# A nanobody against aphid SUMO

The target is small ubiquitin-related modifier 2-A-like isoform X1 from Myzus persicae.

Target sequence: MDVRVAPEPGSPITLTVMGPGEYCTQFRMKNTCQFKKLMIAYSNVTRLILESLRFQFEGDIINETDTPYSKNLSDGDMIKVFQPMD

Starting nanobody, numbered sequentially like the target: EVQLLESGGGLVQPGGSLRLSCAASGRTFSLTPMGWFRQAPGKGREFVATILIIGGHTYYGDSVKGRFTISRDNSKNTAYLQMNSLRAEDTAVYYCAATTLTSIRIGDERSYDYWGQGTQVTVSS

Predicted complex (target, then binder):
Amino acid sequence: MDVRVAPEPGSPITLTVMGPGEYCTQFRMKNTCQFKKLMIAYSNVTRLILESLRFQFEGDIINETDTPYSKNLSDGDMIKVFQPMD
Amino acid sequence: EVQLLESGGGLVQPGGSLRLSCAASGRTFSLTPMGWFRQAPGKGREFVATILIIGGHTYYGDSVKGRFTISRDNSKNTAYLQMNSLRAEDTAVYYCAATTLTSIRIGDERSYDYWGQGTQVTVSS
Repeated sequence: MDVRVAPEPGSPITLTVMGPGEYCTQFRMKNTCQFKKLMIAYSNVTRLILESLRFQFEGDIINETDTPYSKNLSDGDMIKVFQPMD
Repeated sequence: EVQLLESGGGLVQPGGSLRLSCAASGRTFSLTPMGWFRQAPGKGREFVATILIIGGHTYYGDSVKGRFTISRDNSKNTAYLQMNSLRAEDTAVYYCAATTLTSIRIGDERSYDYWGQGTQVTVSS
């Protein structure tokens, strides 16, 4: 049984985005907001090309239409960003 | 304004352990990471470890990974660095560092706005 506290839809969440070069950025958003906004904001802050980036949570690719709520993310969870094609 | 005060430094034999503390005071509610850098004589500052306040994620410099552990007391504005298996090359002044910035490069000292005065760690037989 998952005893983790499940936040209500629409609740604020702070997520940590860890990108190449150990660049760490924190984003606060509603947990029902699509990741597209976070991805665009990350691309703008880092000046990395959005289309070259892949966002993952616990090894699973995050799609731009996913939300923190749909992916069951919690406050403080980390999203990793990498450029595929090592 | 944030003030950082390190403690726990001293003289220790190779293979020994020390625990450093960094107490933060002042306007600490917006701190993002807390961590340590170190500086040996004649060298620049080297990243040691940092902990993100939100989420508790930890990061270590390559030279200390596996030997040092950073942690934080959630009831206090205090971070700890447990240093095990100490070696002569760990001899340095250890500086606590922190920032309120929401975008940082973990191992880059320029990302950190607040610094302690340093505590000496000496590893010598």

All structures here, and all verdicts on whether binding rises, falls or holds, are computed rather than measured.

## The CDR2 and CDR3 loops

Problem: What does His57→Leu + Tyr59→Trp do to the starting nanobody?

Solution: Computed binding goes down. His57 hydrogen-bonds to the backbone of the target's Gly76 and rests against its Met78. Leucine keeps Met78 and adds Thr16, but its side chain cannot hydrogen-bond, a possible cost. Tryptophan meets the target's Met18 just as tyrosine does.

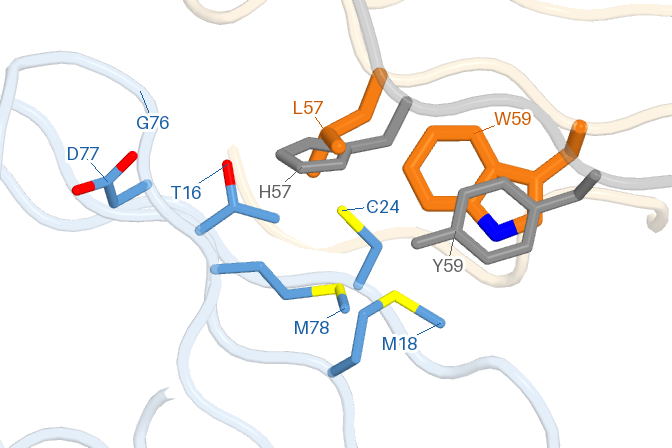
His57→Leu + Tyr59→Trp near target Thr16, Met18, Gly76 and Met78, with old side chains gray, new ones orange and target residues blue. Dashes in these pictures mark polar contacts in a single prediction; the text counts only contacts that most of the models share.

Problem: Returning to the start, how does Thr102→Leu + Gly107→Arg fare?

Solution: Computed binding holds about level, and the mutant is not kept. Position 102 bonds to the target's Gln26 backbone to backbone, which leucine does too. Arg107 adds a salt bridge to the target's Glu22 where glycine had no lasting contact, without evident net benefit.

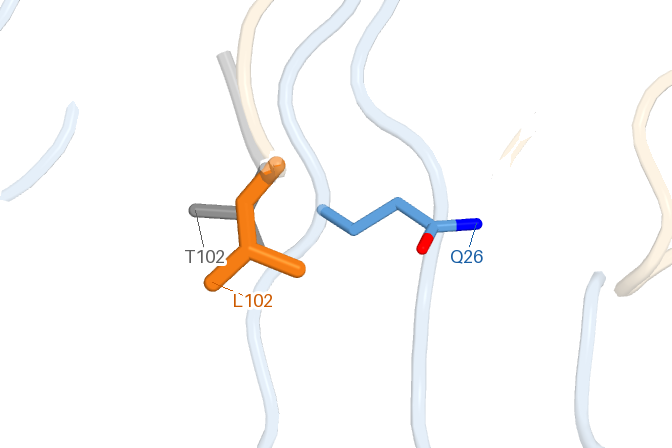
Thr102→Leu beside target Gln26.

Problem: What follows from Ile54→Asn + Arg105→Tyr + Ile106→His?

Solution: Computed binding drops steeply, and no reliable complex is predicted. Originally, Ile54 lies against the target's Thr14 and Gln26, Arg105 against Tyr23, and Ile106 against Met18 and Cys24. Replacing both isoleucines with polar residues may spoil that packing, though the arginine's loss could also matter.

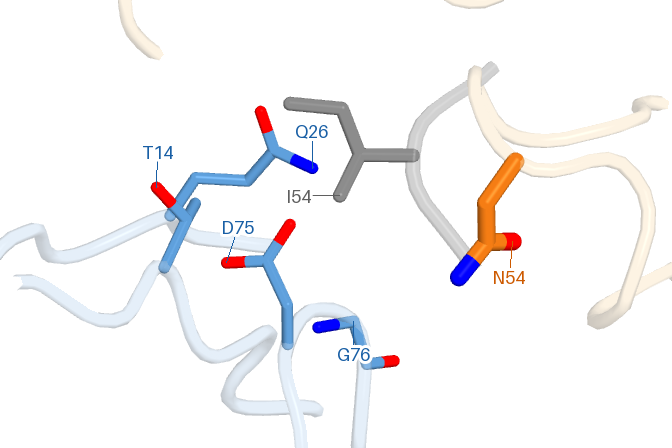
Ile54→Asn, laid onto the earlier design's pose, near target Thr14 and Gln26.

Problem: Where does Ser103→Val + Ile106→Leu + Gly107→Phe lead?

Solution: Computed binding goes down. Valine keeps serine's contacts with the target's Tyr23 and Thr25 and reaches Val45, but lacks the hydroxyl that hydrogen-bonds to Thr25, which may be the price. Leu106 reproduces isoleucine's contacts, and Phe107 newly leans on the target's Glu22.

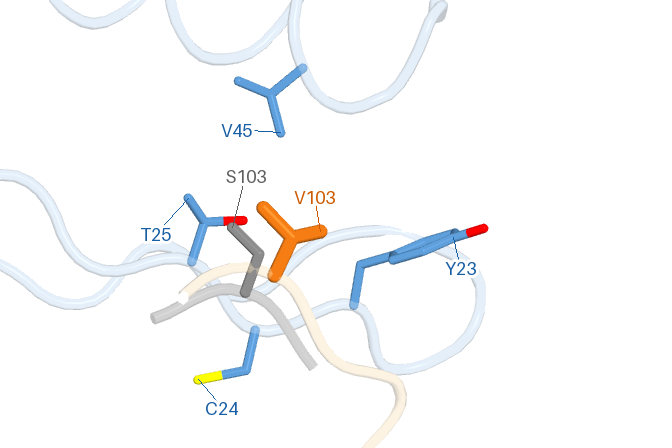
Ser103→Val among target Tyr23, Thr25 and Val45.

## Around the target's Tyr23 and Gly76

Problem: How does the starting design take Leu52→Ile + Gly55→Ala + Arg105→Trp?

Solution: Computed binding falls, with no trustworthy placement on the target. Before the change, Leu52 touches the target's Cys24, Gly55 grazes Gly76, and Arg105 lies along Tyr23. A rigid indole may fit there less well than flexible arginine, but the cause remains open.

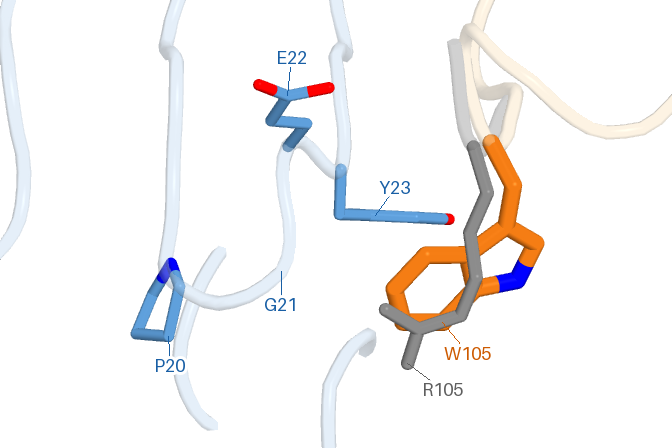
Arg105→Trp near target Gly21, Glu22 and Tyr23.

Problem: And Thr32→Asp + Ser103→Asp + Arg105→Ile?

Solution: Computed binding goes far down, and the docking becomes uncertain. Thr32, in CDR1, only brushes the target's Gln26, while Ser103 and Arg105 both contact its Tyr23. Aspartate at 103 would bring a charge into a close-packed site, a plausible penalty that cannot be separated from the other substitutions.

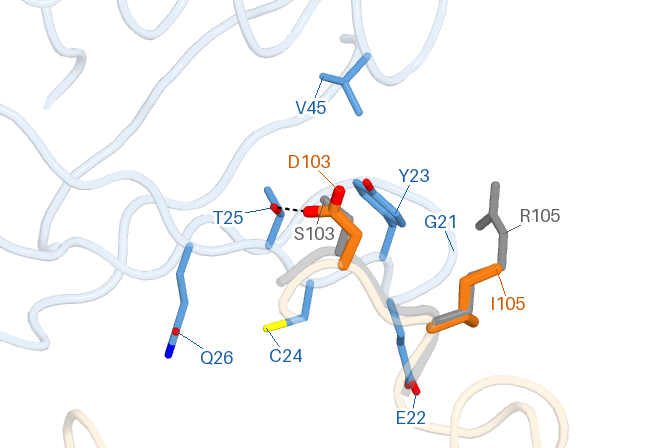
Ser103→Asp + Arg105→Ile around target Tyr23 and Thr25.

Problem: What comes of His57→Tyr + Tyr59→Lys + Ile106→Val?

Solution: Down goes computed binding. Tyr57 contacts the target's Met18 and Met78 but lacks histidine's bond to Gly76. Lys59 leaves Met18 for a salt bridge with Glu22. The shorter Val106 keeps its backbone bond to Glu22 yet loses Met18 and Cys24. Lost packing probably outweighs the gains, which include a hydrogen bond from the binder's Thr32 to the target's Gln26.

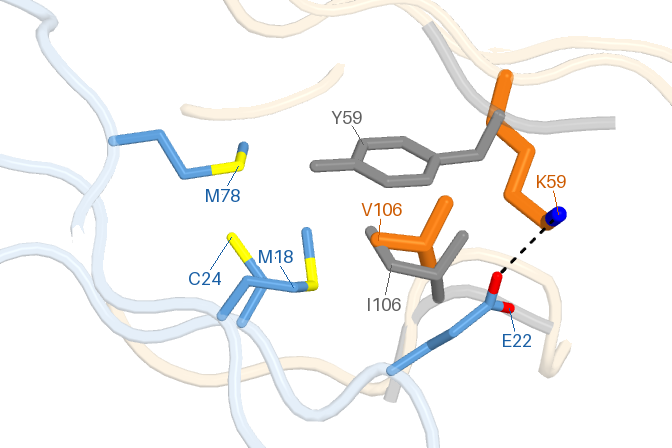
Ile106→Val + Tyr59→Lys near target Met18, Glu22 and Cys24.

Problem: What happens with Ile54→Leu + Gly55→His + Tyr59→Gln?

Solution: The mutant's computed binding is lower. Position 54 exchanges the target's Thr14 and Gln26 for Gly76, His55 reaches Asp77 and Met78, and Gln59 leaves Met18 for Glu22. The binder's His57 also loses its bond to Gly76. CDR2 appears to shift, perhaps to accommodate a ring where glycine was.

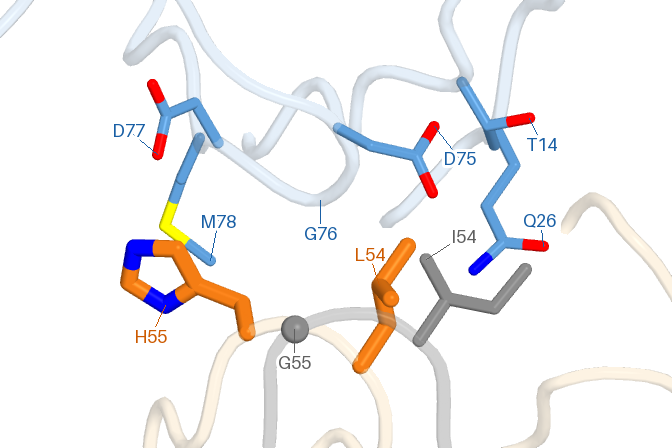
Ile54→Leu + Gly55→His near target Thr14, Gly76, Asp77 and Met78.

Problem: How about Ile54→Leu + Ser103→Phe + Ile104→Thr?

Solution: Computed binding declines, and no dependable pose emerges. Phenylalanine may be too large for serine's place against the target's Tyr23 and Thr25. Ile104 bonds to the target's Cys24 through its backbone, which threonine could also do, so that contact offers no explanation.

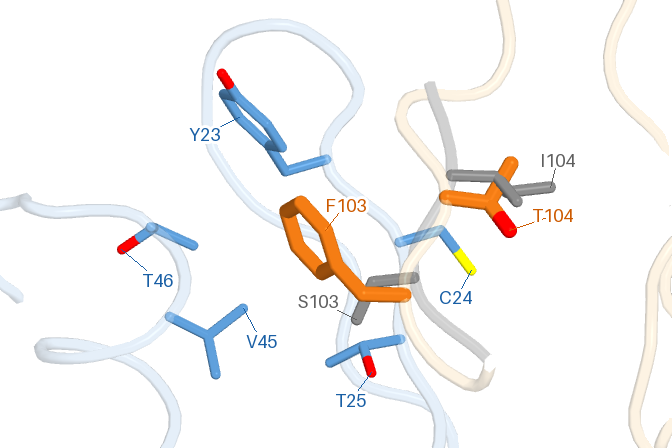
Ser103→Phe + Ile104→Thr near target Tyr23, Cys24 and Thr25.

## Around the target's Cys24

Problem: What is the effect of Leu52→Phe + Ile104→Phe + Ile106→Leu?

Solution: Computed binding goes up, making this the best design so far. Leu52 touches only the target's Cys24, whereas Phe52 also covers Thr16 and Met78. Phe104 adds packing on Cys24 to its backbone bond, and Leu106 adds packing on Glu22. The binder's Ile54 and Tyr59 gain contacts too, though His57 loses its hydrogen bond. Together, the rings likely fill space over this sulfur-rich, nonpolar surface.

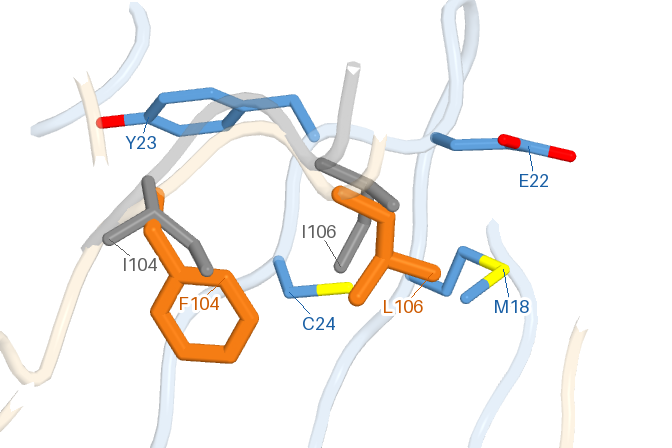
Ile106→Leu + Ile104→Phe near target Met18, Glu22 and Cys24.

Problem: Building on that design, what does Thr32→Ile + Pro33→Ile + Ser103→Thr do?

Solution: Computed binding rises, and all three substitutions carry forward. Threonine keeps serine's hydroxyl and its contact with the target's Tyr23, and its extra methyl plausibly supplies the new contact with Val45. Position 32 stays against the target's Gln26, and position 33 makes no lasting contact either way. The binder's His57 regains its bond to Gly76, while Ile54 loses touch with that residue.

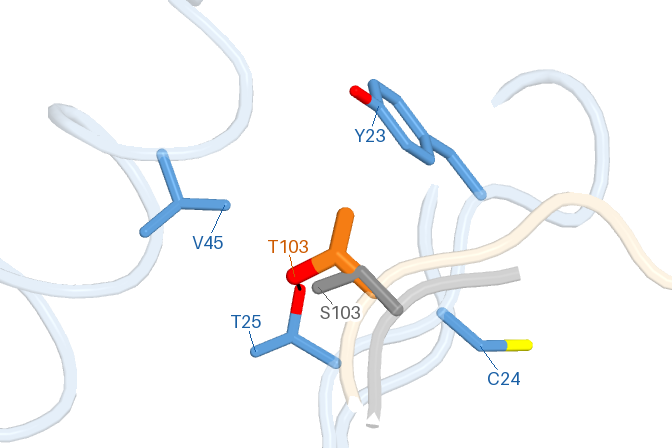
Ser103→Thr among target Tyr23, Thr25 and Val45.

Problem: How does the best design so far respond to Phe52→Leu + Phe104→Met + Arg105→Tyr?

Solution: Computed binding goes down sharply, leaving no credible pose. The mutant removes the ring on the target's Thr16 and Met78, the ring on Cys24, and the arginine on Tyr23. The starting design docks without either ring, which casts some suspicion on replacing Arg105.

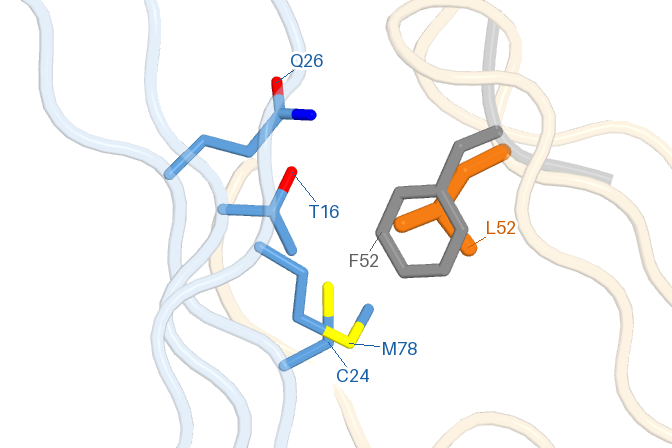
Phe52→Leu near target Thr16, Cys24 and Met78.

## CDR1 and the neighboring loops

Problem: What results from Ile32→Trp + Gly55→Gln + Tyr59→Asp?

Solution: A large fall in computed binding, with the complex poorly defined. Ile32 sits against the target's Gln26 and Gly55 skims Gly76, so larger residues might crowd them. Aspartate also puts a charge where Tyr59 covers the target's nonpolar Met18 and Met78.

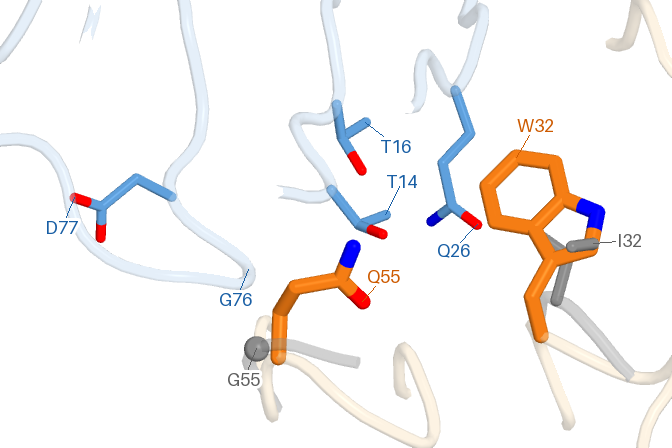
Gly55→Gln + Ile32→Trp, laid onto the earlier design's pose, near target Gln26 and Gly76.

Problem: Where does Ile32→Val + Leu101→Pro + Phe104→Val take us?

Solution: Computed binding goes far down. Val32 still meets the target's Gln26. Val104 keeps the backbone bond to Cys24 but not the packing, although the binder's Phe52 now touches Cys24. The binder's Leu106 loses its packing on Glu22. Position 101 has no stable contact before or after, but proline could distort CDR3.

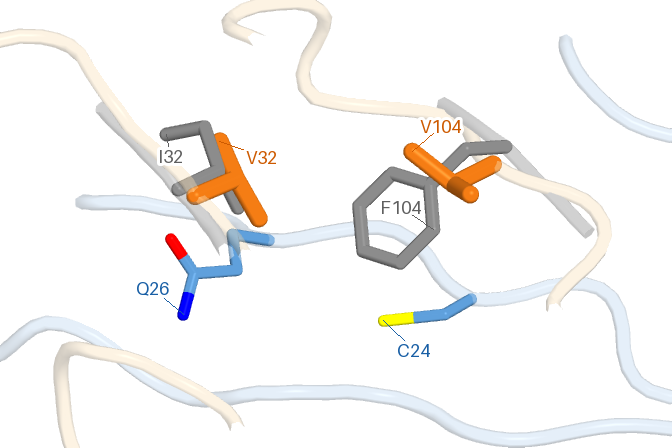
Phe104→Val + Ile32→Val beside target Cys24 and Gln26.

Problem: What do we get from Phe52→Asn + Thr103→Ser + Leu106→Ile?

Solution: Computed binding sinks steeply. Small, polar Asn52 hardly reaches the target's Thr16 and Met78. Ser103 keeps Tyr23 but loses Val45, and Ile106 retains only Cys24, giving up Met18 and Glu22, backbone bond included. Packing thins at every changed site, which probably explains the drop.

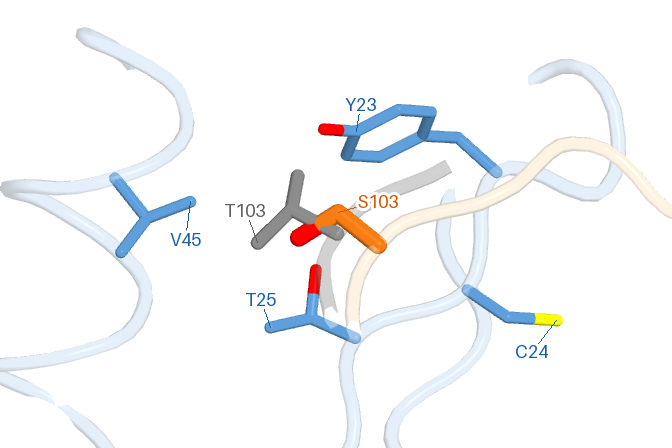
Thr103→Ser near target Tyr23, Thr25 and Val45.

Problem: What does Ile54→Leu + Leu101→Arg bring?

Solution: Computed binding goes up, and both substitutions are kept. Leu54 retains isoleucine's contacts with the target's Thr14 and Asp75 and adds Gly76. Arg101, like the leucine, has no persistent target contact. Since Ile54→Leu also appears in two mutants with lower computed binding, any benefit may depend on its neighbors, or come indirectly from Arg101.

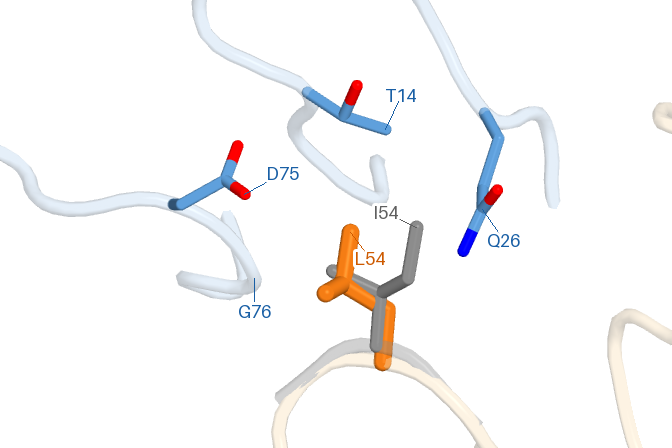
Ile54→Leu near target Thr14, Asp75 and Gly76.

## What the target wants

That last mutant is the best overall, with a confidently modelled interface and computed binding far above the start. It carries Thr32→Ile + Pro33→Ile + Leu52→Phe + Ile54→Leu + Leu101→Arg + Ser103→Thr + Ile104→Phe + Ile106→Leu.

Final sequence: EVQLLESGGGLVQPGGSLRLSCAASGRTFSLIIMGWFRQAPGKGREFVATIFILGGHTYYGDSVKGRFTISRDNSKNTAYLQMNSLRAEDTAVYYCAATTRTTFRLGDERSYDYWGQGTQVTVSS

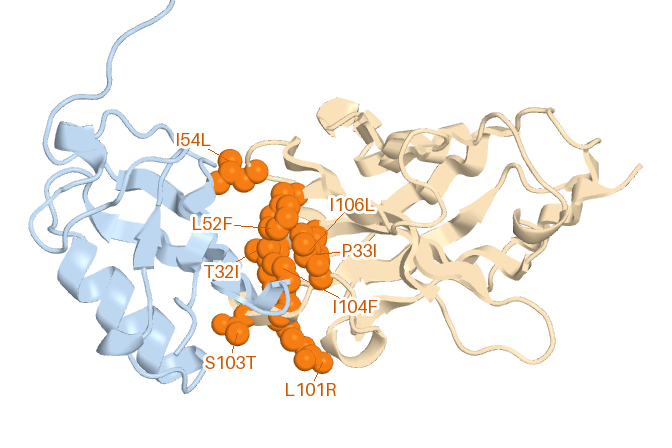
The final complex, with the target pale blue, the binder pale orange and side chains that differ from the start as orange spheres.

The predictions favor a CDR3 whose backbone at 102, 104 and 106 pairs with the target's Gln26, Cys24 and Glu22. Along it, they favor small, hydroxyl-bearing Thr103 against the target's Tyr23, Thr25 and Val45, aromatic Phe104 on Cys24, and Leu106 reaching Met18. Arg105 lies on the target's Tyr23 and, in the final model, hydrogen-bonds to the Gly21 backbone.

In CDR2, they favor aromatic Phe52 and Tyr59 over the target's Met18 and Met78, aliphatic Leu54 by Thr14, a tiny Gly55, and His57 bonding to the target's Gly76. In CDR1, Ile32 rests on the target's Gln26.

Because substitutions always come in groups, the cautions are inferences. The predictions argue against replacing Arg105 or enlarging Gly55, against bulk or charge at 103, proline at 101, and small or polar residues at the nonpolar packing sites. They give no sign that a salt bridge to the target's Glu22 makes up for lost packing.